# Substitutions in a minibinder against a Unionidae galectin

The target was a galectin from Unionidae, possibly a single domain of the protein.

Target sequence: MASETSGGSLSQHLEIPFVRSVSLNENSKIIIKGRPLEGASRFNIWFQIGADPEPDNVAFAYDARFNYGSDKNVVVCSHRMGEGSCSEERNTYHFPFVQGHRFKIMILVNLDHYQIQVGSHVTKFYHRFAIQDVDTLRIDGNIELIDVKVMS

Starting minibinder, 82 residues: MKEEFLSYTKEILSTLQEGVAKGEDREKLKQEGLKKIKKGIKIYEKANPKDANIMQALLKTVKNVDDLMSILKMMIITLEDN

Here is the predicted structure of the unmutated complex.
Amino acid sequence: MASETSGGSLSQHLEIPFVRSVSLNENSKIIIKGRPLEGASRFNIWFQIGADPEPDNVAFAYDARFNYGSDKNVVVCSHRMGEGSCSEERNTYHFPFVQGHRFKIMILVNLDHYQIQVGSHVTKFYHRFAIQDVDTLRIDGNIELIDVKVMS
Amino acid sequence: MKEEFLSYTKEILSTLQEGVAKGEDREKLKQEGLKKIKKGIKIYEKANPKDANIMQALLKTVKNVDDLMSILKMMIITLEDN
Repeated sequence: MASETSGGSLSQHLEIPFVRSVSLNENSKIIIKGRPLEGASRFNIWFQIGADPEPDNVAFAYDARFNYGSDKNVVVCSHRMGEGSCSEERNTYHFPFVQGHRFKIMILVNLDHYQIQVGSHVTKFYHRFAIQDVDTLRIDGNIELIDVKVMS
Repeated sequence: MKEEFLSYTKEILSTLQEGVAKGEDREKLKQEGLKKIKKGIKIYEKANPKDANIMQALLKTVKNVDDLMSILKMMIITLEDN
């Protein structure tokens, strides 16, 4: 690891893809502040098992799709378990993101699920992997990333 | 006041957590917690109507005491983040 530049300061420039080692437990909290680019197609948040850019195992993927393939204004939550099928859960409830507009995503790690809140929009994703298996946070896509806080 | 509302919200959460740990009636805990937090939000709303509207919408999704505790935790995150 090169630097822990996120100590008492949050004014750093954040690169995309954003990759950070994490250790999660019950009641861990993740706050992500960003702004989807004008014309954004999608952005995503992955809780990975392993730091590889193309990981075999993804415990939780939160994918905000403005216009991606056949998807329009939908949140898709999923996992990846090896090369087997991944199960997608589509949230068609009031898409909470607007291209060019700032957002705050708050993720709470509960005992049996991740709870993701954006304004009044709530998503639950029940654990497919043990909480402690997750070691990597990746954020990627058509987004300006403003701040990432991980509180364990 | 934001600091007073934060402290009040934390006290409600703590009370619910203790009640659940002791095996108290979960539906009763939920209803008592909802009553208390709705009262606090109404006061907070006077200075923070947009935030209070979001909180009120979130409370409508509560089905059980676990939902309520998760929403209270999220409210605390929101209040501490500013």

All structures and outcomes described here came from a structural model, so they are plausible predictions that no measurement has checked.

## The contact faces of helices 3 and 4

The first step, Asp67Ser in binder helix 4, gave a large predicted loss. Asp67 had formed a salt bridge with target Lys124, and with serine there the binder could no longer be placed reliably on the galectin. Serine is shorter and uncharged, so the missing charge pair was the likely cause.

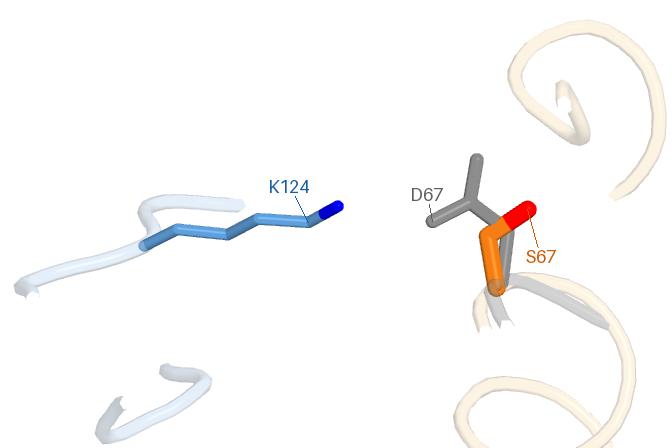
Asp67Ser laid onto the earlier design's pose, with the old side chain in gray, the new one in orange and target Lys124 in blue. Each close-up shows one of several predicted models, with close polar atoms joined by dashes; the text follows the consensus of the predictions, so the two can differ.

Ile54Gly, in helix 3, ranked far lower than the parent sequence, meaning the best design so far. The isoleucine had rested against the target loop at Gly119 and Ser120, whereas the variant had no dependable binding mode. Glycine removes the side chain and tends to destabilize helices, and either effect could have contributed.

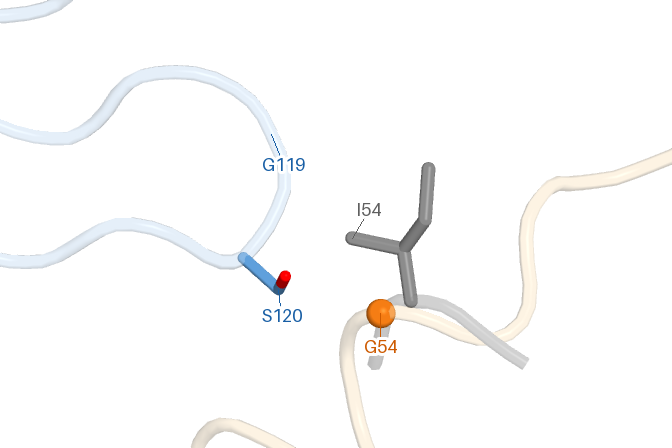
Ile54Gly beside target Gly119 and Ser120.

One turn along the same helix, Leu58Lys brought a large predicted loss. Leu58 had packed against target Gln117 and Ser120, and the placement of the lysine variant was too uncertain to interpret. Although those target residues are polar, the spot seemed to suit a compact hydrophobic group better than a long, charged one.

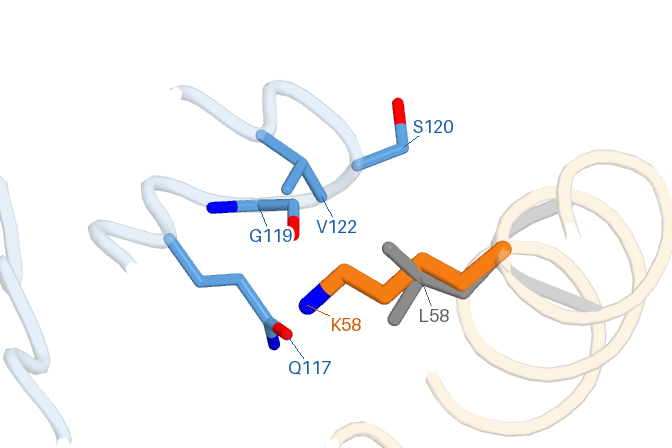
Leu58Lys superimposed on the earlier design's pose, near target Gln117, Gly119, Ser120 and Val122.

With Met74Ile in helix 4, the design ranked far lower. Methionine had lain across a patch of target strands made up of Met106, Leu108, Gln115 and Gln117, and no convincing complex emerged with isoleucine. Both residues are hydrophobic, which pointed to shape: isoleucine branches next to the backbone and reaches less far. The starting design remained the parent sequence.

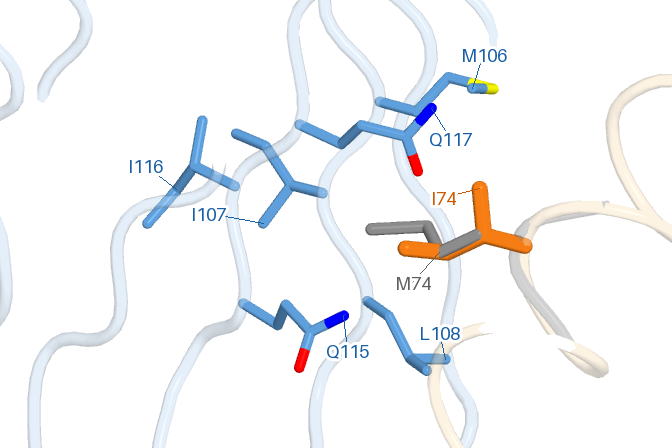
Met74Ile facing target Met106, Leu108, Gln115 and Gln117.

## The C-terminal end of helix 4

Asp81Trp produced a predicted gain and became part of the parent sequence. The aspartate had touched target Ile31 and formed salt bridges with Lys33, Lys104 and Lys149. Tryptophan gave up those bridges and lay against target Ile31, Lys33, Lys149 and Met151. Elsewhere, binder Met74 exchanged its contact with target Gln115 for one with Ile107.

A lysine-rich patch can look like a place for an acid, but each lysine also carries a stretch of hydrocarbon. Together with the target's isoleucine and methionine, these probably offered the indole ring a broad surface to cover, worth more than salt bridges competing with water.

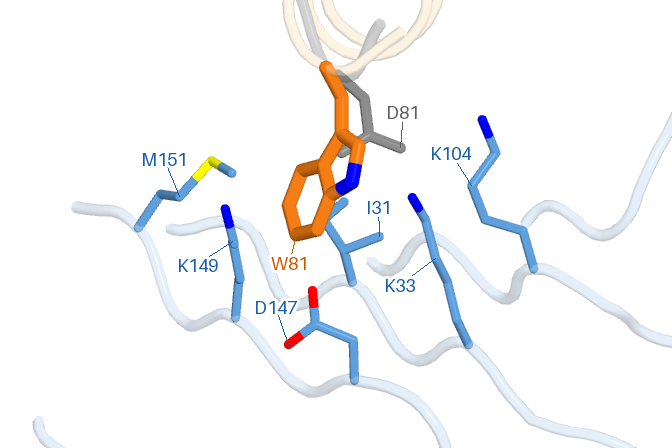
Asp81Trp among target Ile31, Lys33, Lys104, Asp147, Lys149 and Met151.

Ile77Met ranked lower than the new parent sequence. Isoleucine had contacted target Lys29 and Ile31. Methionine kept both and also reached Met106, while binder Met74 lost touch with target Ile107. The extra reach may not have paid for ordering a more flexible side chain and disturbing a neighbor.

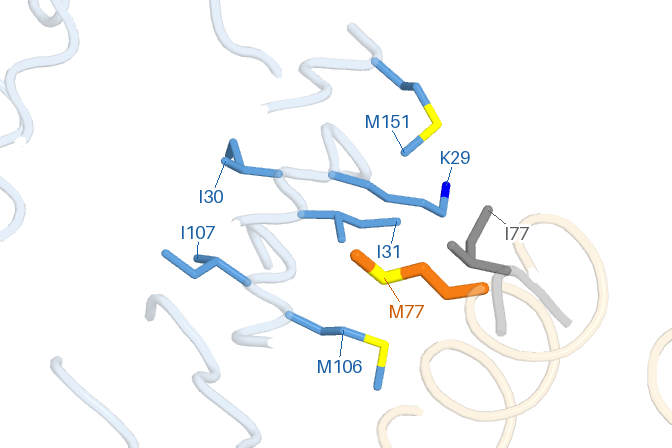
Ile77Met near target Lys29, Ile31, Met106, Ile107 and Met151.

## Around target Gln115, Gln117 and Val122

The next step, Leu58Val, was a predicted loss. Valine still met target Ser120 but contacted Val122 in place of Gln117, and binder Met74 picked up target Gln115 and Ile116. Valine cost less than lysine had, though on a different parent sequence. Together the two results suggested that position 58 benefited from both the hydrophobicity and the length of leucine.

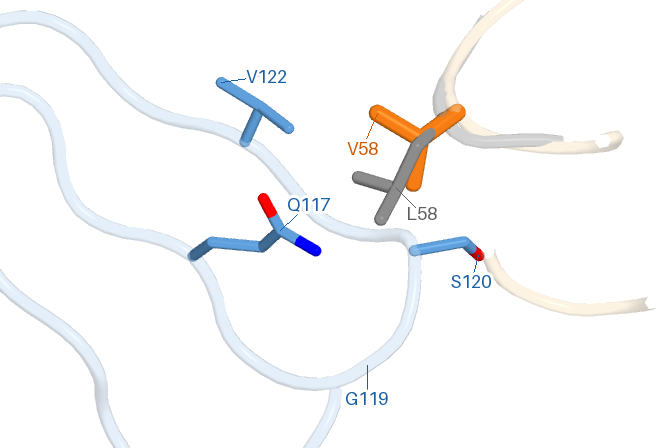
Leu58Val with target Gln117, Gly119, Ser120 and Val122.

Ile71His, in helix 4, also ranked lower. Isoleucine had only grazed target Gln115, and histidine made similarly faint contact with Gln115 and Val122. Binder Met74 gained target Gln115, while binder Trp81 lost target Lys33. The local contacts explained little, although the changes farther along the helix may have reflected a small shift in how it sat.

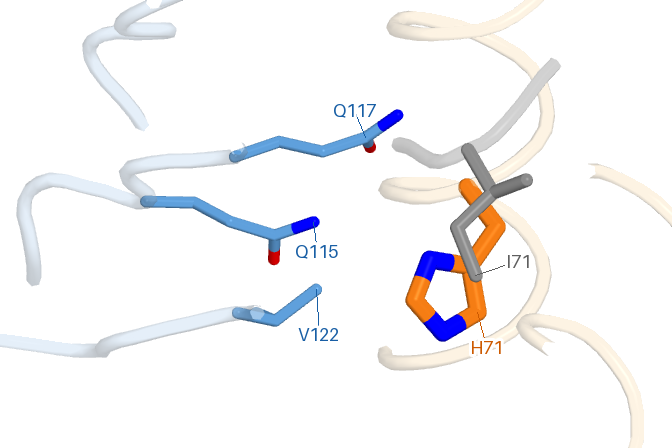
Ile71His near target Gln115, Gln117 and Val122.

## The interface margins and helix 1

Thr78Glu left the ranking essentially unchanged and was not kept. This helix 4 threonine had just brushed target Lys104 and Met106. Glutamate formed a salt bridge with the lysine and packed against the methionine, while binder Ile77 lost its contact with target Ile31. The benefit of the charge pair may have been offset by the cost of holding a long, mobile side chain still.

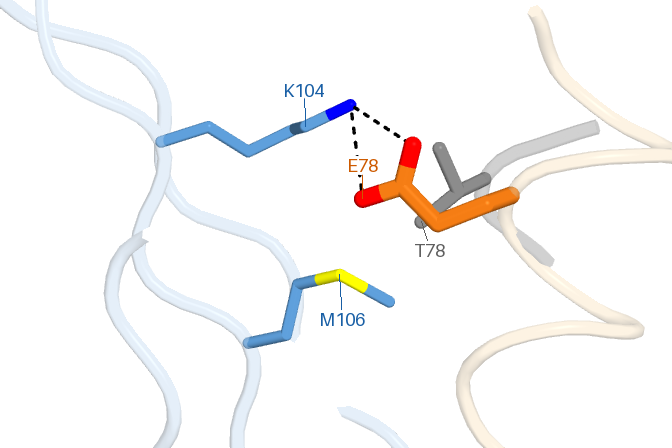
Thr78Glu opposite target Lys104 and Met106.

In helix 1, Val20Ile was neutral, and the parent sequence retained valine. Neither residue made a lasting contact with the galectin, so this conservative substitution had little apparent means of affecting the interface.

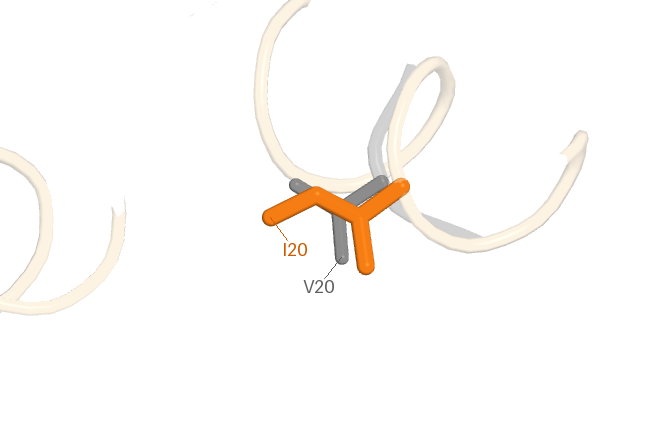
Val20Ile, with no target residue close enough to be drawn.

Ala57Leu in helix 3 ranked about level with the parent sequence and was not carried forward. Leucine turned alanine's glancing contact with target Ser120 into proper packing, but binder Ile77 lost target Ile31. Covering more of a small polar loop residue apparently added little.

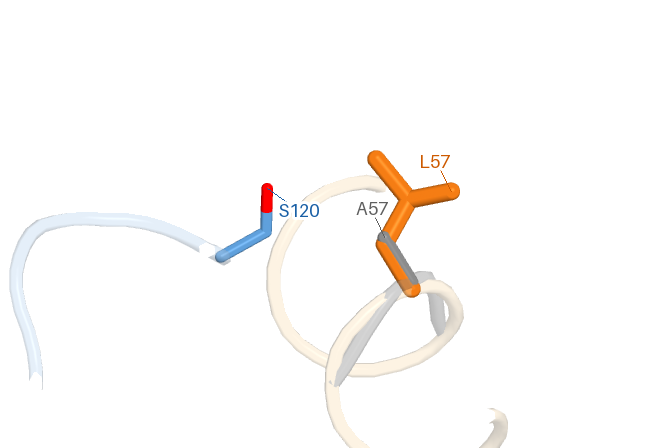
Ala57Leu next to target Ser120.

## The target strand carrying Lys104, Met106 and Leu108

Met74Ile, this time in the presence of Trp81, was again a large predicted loss. Methionine had been contacting target Met106, Ile107, Leu108 and Gln117, and the isoleucine variant had no well-defined position on the target. The same result in both backgrounds strengthened the inference that isoleucine's shape fitted this site poorly.

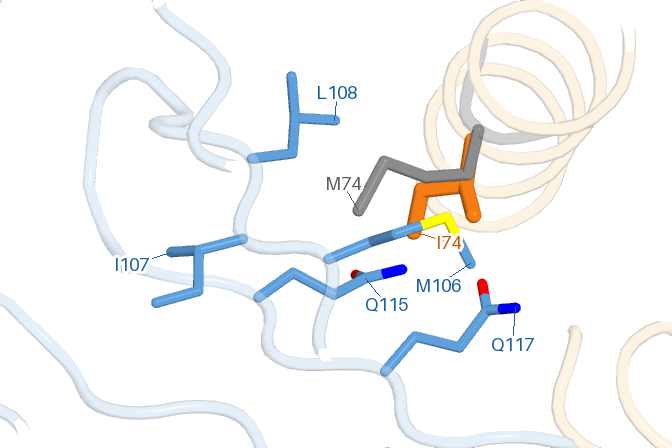
Met74Ile with target Met106, Ile107, Leu108, Gln115 and Gln117.

Thr78Asp ranked higher and joined Trp81 in the parent sequence. Where threonine had made only marginal contact, aspartate formed a salt bridge with target Lys104 and packed against Met106. Binder Ile77 lost target Ile31.

These were the same contact changes that glutamate had produced without a gain, so the contacts alone did not explain the difference. Aspartate is one methylene shorter, and it may have placed its charge more favorably or given up less freedom in doing so.

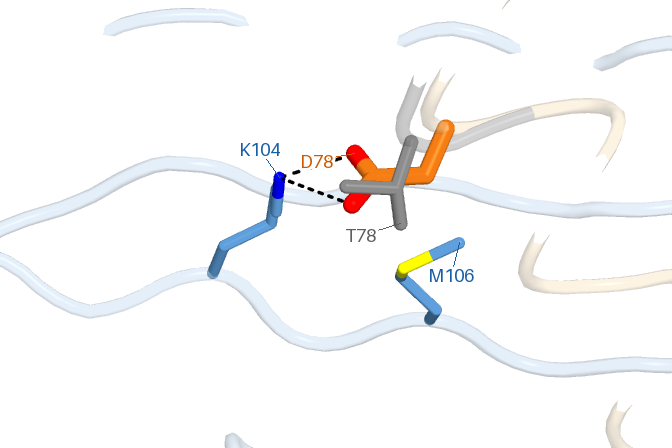
Thr78Asp beside target Lys104 and Met106.

A large predicted loss followed from Asp78Ile. The substitution removed the carboxylate that had paired with target Lys104, and the model no longer settled on a trustworthy complex. A hydrophobic side chain might have been expected to suit target Met106, but it apparently could not stand in for the charge.

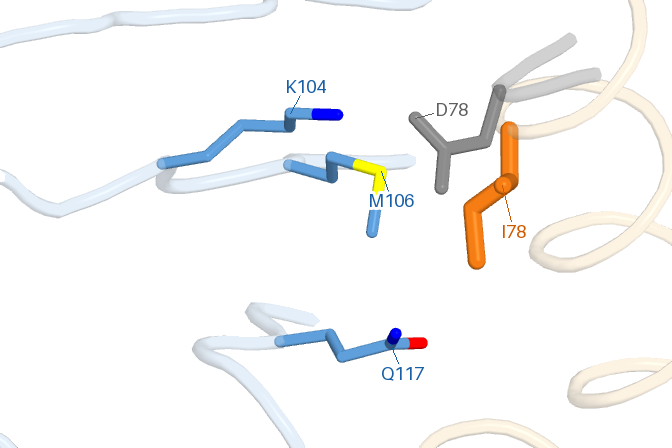
Asp78Ile near target Lys104, Met106 and Gln117.

Asp78Phe likewise ranked far lower. The ring only skimmed target Lys104 and Met106, so the salt bridge disappeared without any close packing to replace it. Nearby, binder Ile77 traded target Met151 for Ile31, and binder Trp81 traded target Lys33 for Met151. Across the residues tried at position 78, the preference appeared to be for a side chain both short and acidic.

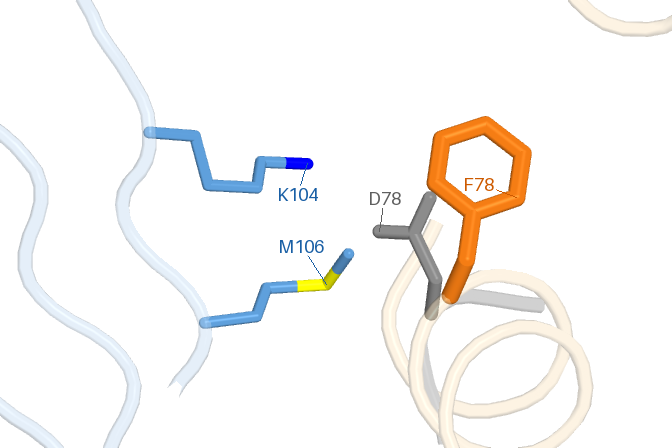
Asp78Phe facing target Lys104 and Met106.

Met74Leu gave a predicted gain and was carried forward with Asp78 and Trp81. Leucine preserved the contacts with target Met106, Leu108 and Gln117, and touched Lys29 in place of Ile107. Binder Ile77 also regained target Ile31.

Leucine and isoleucine are isomers, yet they moved the ranking in opposite directions here. Leucine branches one carbon farther from the backbone and sits more comfortably in a helix. It plausibly filled much of methionine's space with less flexibility, while avoiding the crowding of a beta branch.

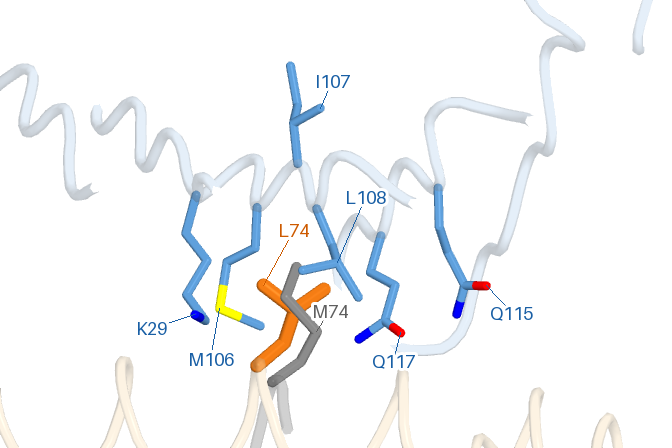
Met74Leu among target Lys29, Met106, Ile107, Leu108, Gln115 and Gln117.

## The target loops at Ser120 and Asn110

Ala57Ser made no appreciable difference, so alanine stayed. Both side chains only lightly touched target Ser120, and the added hydroxyl showed no hydrogen bond to it. With leucine also neutral, position 57 seemed to be a tolerant site at the rim.

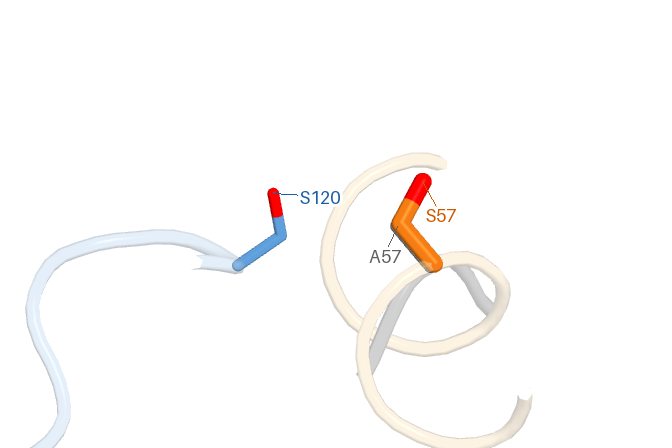
Ala57Ser alongside target Ser120.

Ser70Asn in helix 4 ranked lower than the parent sequence. Serine had hydrogen-bonded to target Asn110. Asparagine kept that bond, added one to Gln115 and packed against Leu108 and Gln115, so the contacts did not account for the loss. Stripping water from the larger amide, or fitting it into the available space, may have cost more than the new interactions returned.

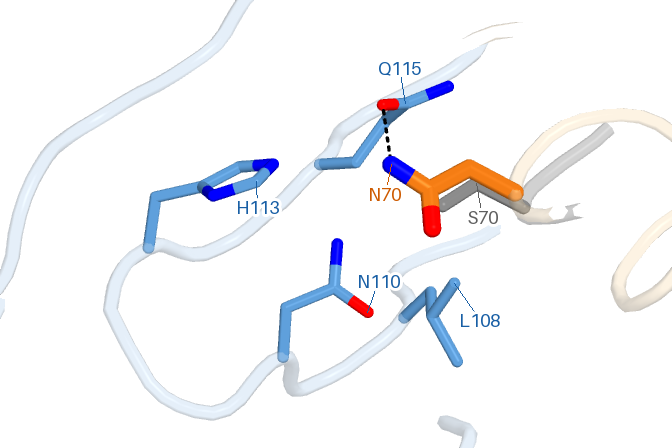
Ser70Asn with target Leu108, Asn110, His113 and Gln115.

## The interface as a whole

The best design of the series was Met74Leu + Thr78Asp + Asp81Trp. It ranked far higher than the start, and its interface was predicted with confidence.

Final sequence: MKEEFLSYTKEILSTLQEGVAKGEDREKLKQEGLKKIKKGIKIYEKANPKDANIMQALLKTVKNVDDLMSILKLMIIDLEWN

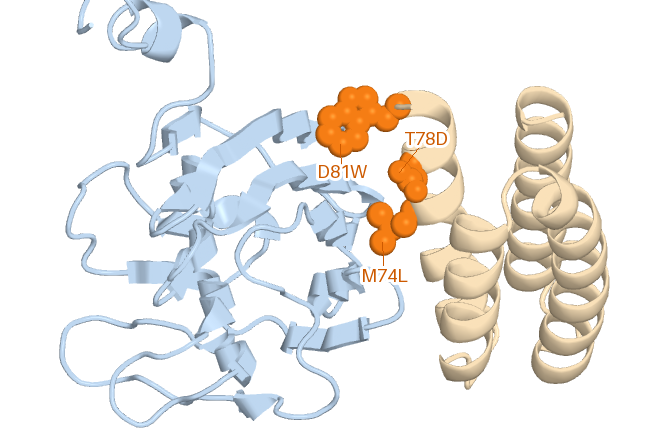
The whole final complex, with the target in pale blue, the binder in pale orange and the side chains that differ from the start as orange spheres.

The predictions favored a binder that laid helix 4 across the galectin's strands with well-shaped hydrophobic side chains. Leucine was preferred at position 74, over target Met106 and Leu108, and isoleucine at 77, against target Lys29, Ile31 and Met151. At 81, a large aromatic ring suited target Ile31 and the surrounding lysines.

Short acidic side chains were favored at binder positions 67 and 78, paired with target Lys124 and Lys104 respectively. Serine was preferred to asparagine at 70 for the hydrogen bond to target Asn110. Binder Lys73 and Asn82 also hydrogen-bonded to target Asn27 and Lys33 respectively, although neither was varied. On helix 3, the predictions favored keeping Ile54 against target Gly119 and Leu58 against target Gln117 and Ser120, while binder positions 20 and 57 tolerated the substitutions tried.

The choices most strongly disfavored were serine at 67, glycine at 54, lysine at 58, isoleucine at 74 and a bulky hydrophobic residue at 78. Valine at 58, asparagine at 70, histidine at 71 and methionine at 77 carried smaller but clear predicted losses. Additional contacts did not reliably raise a design's rank, and the predictions appeared to favor the length, branching and charge that matched each site.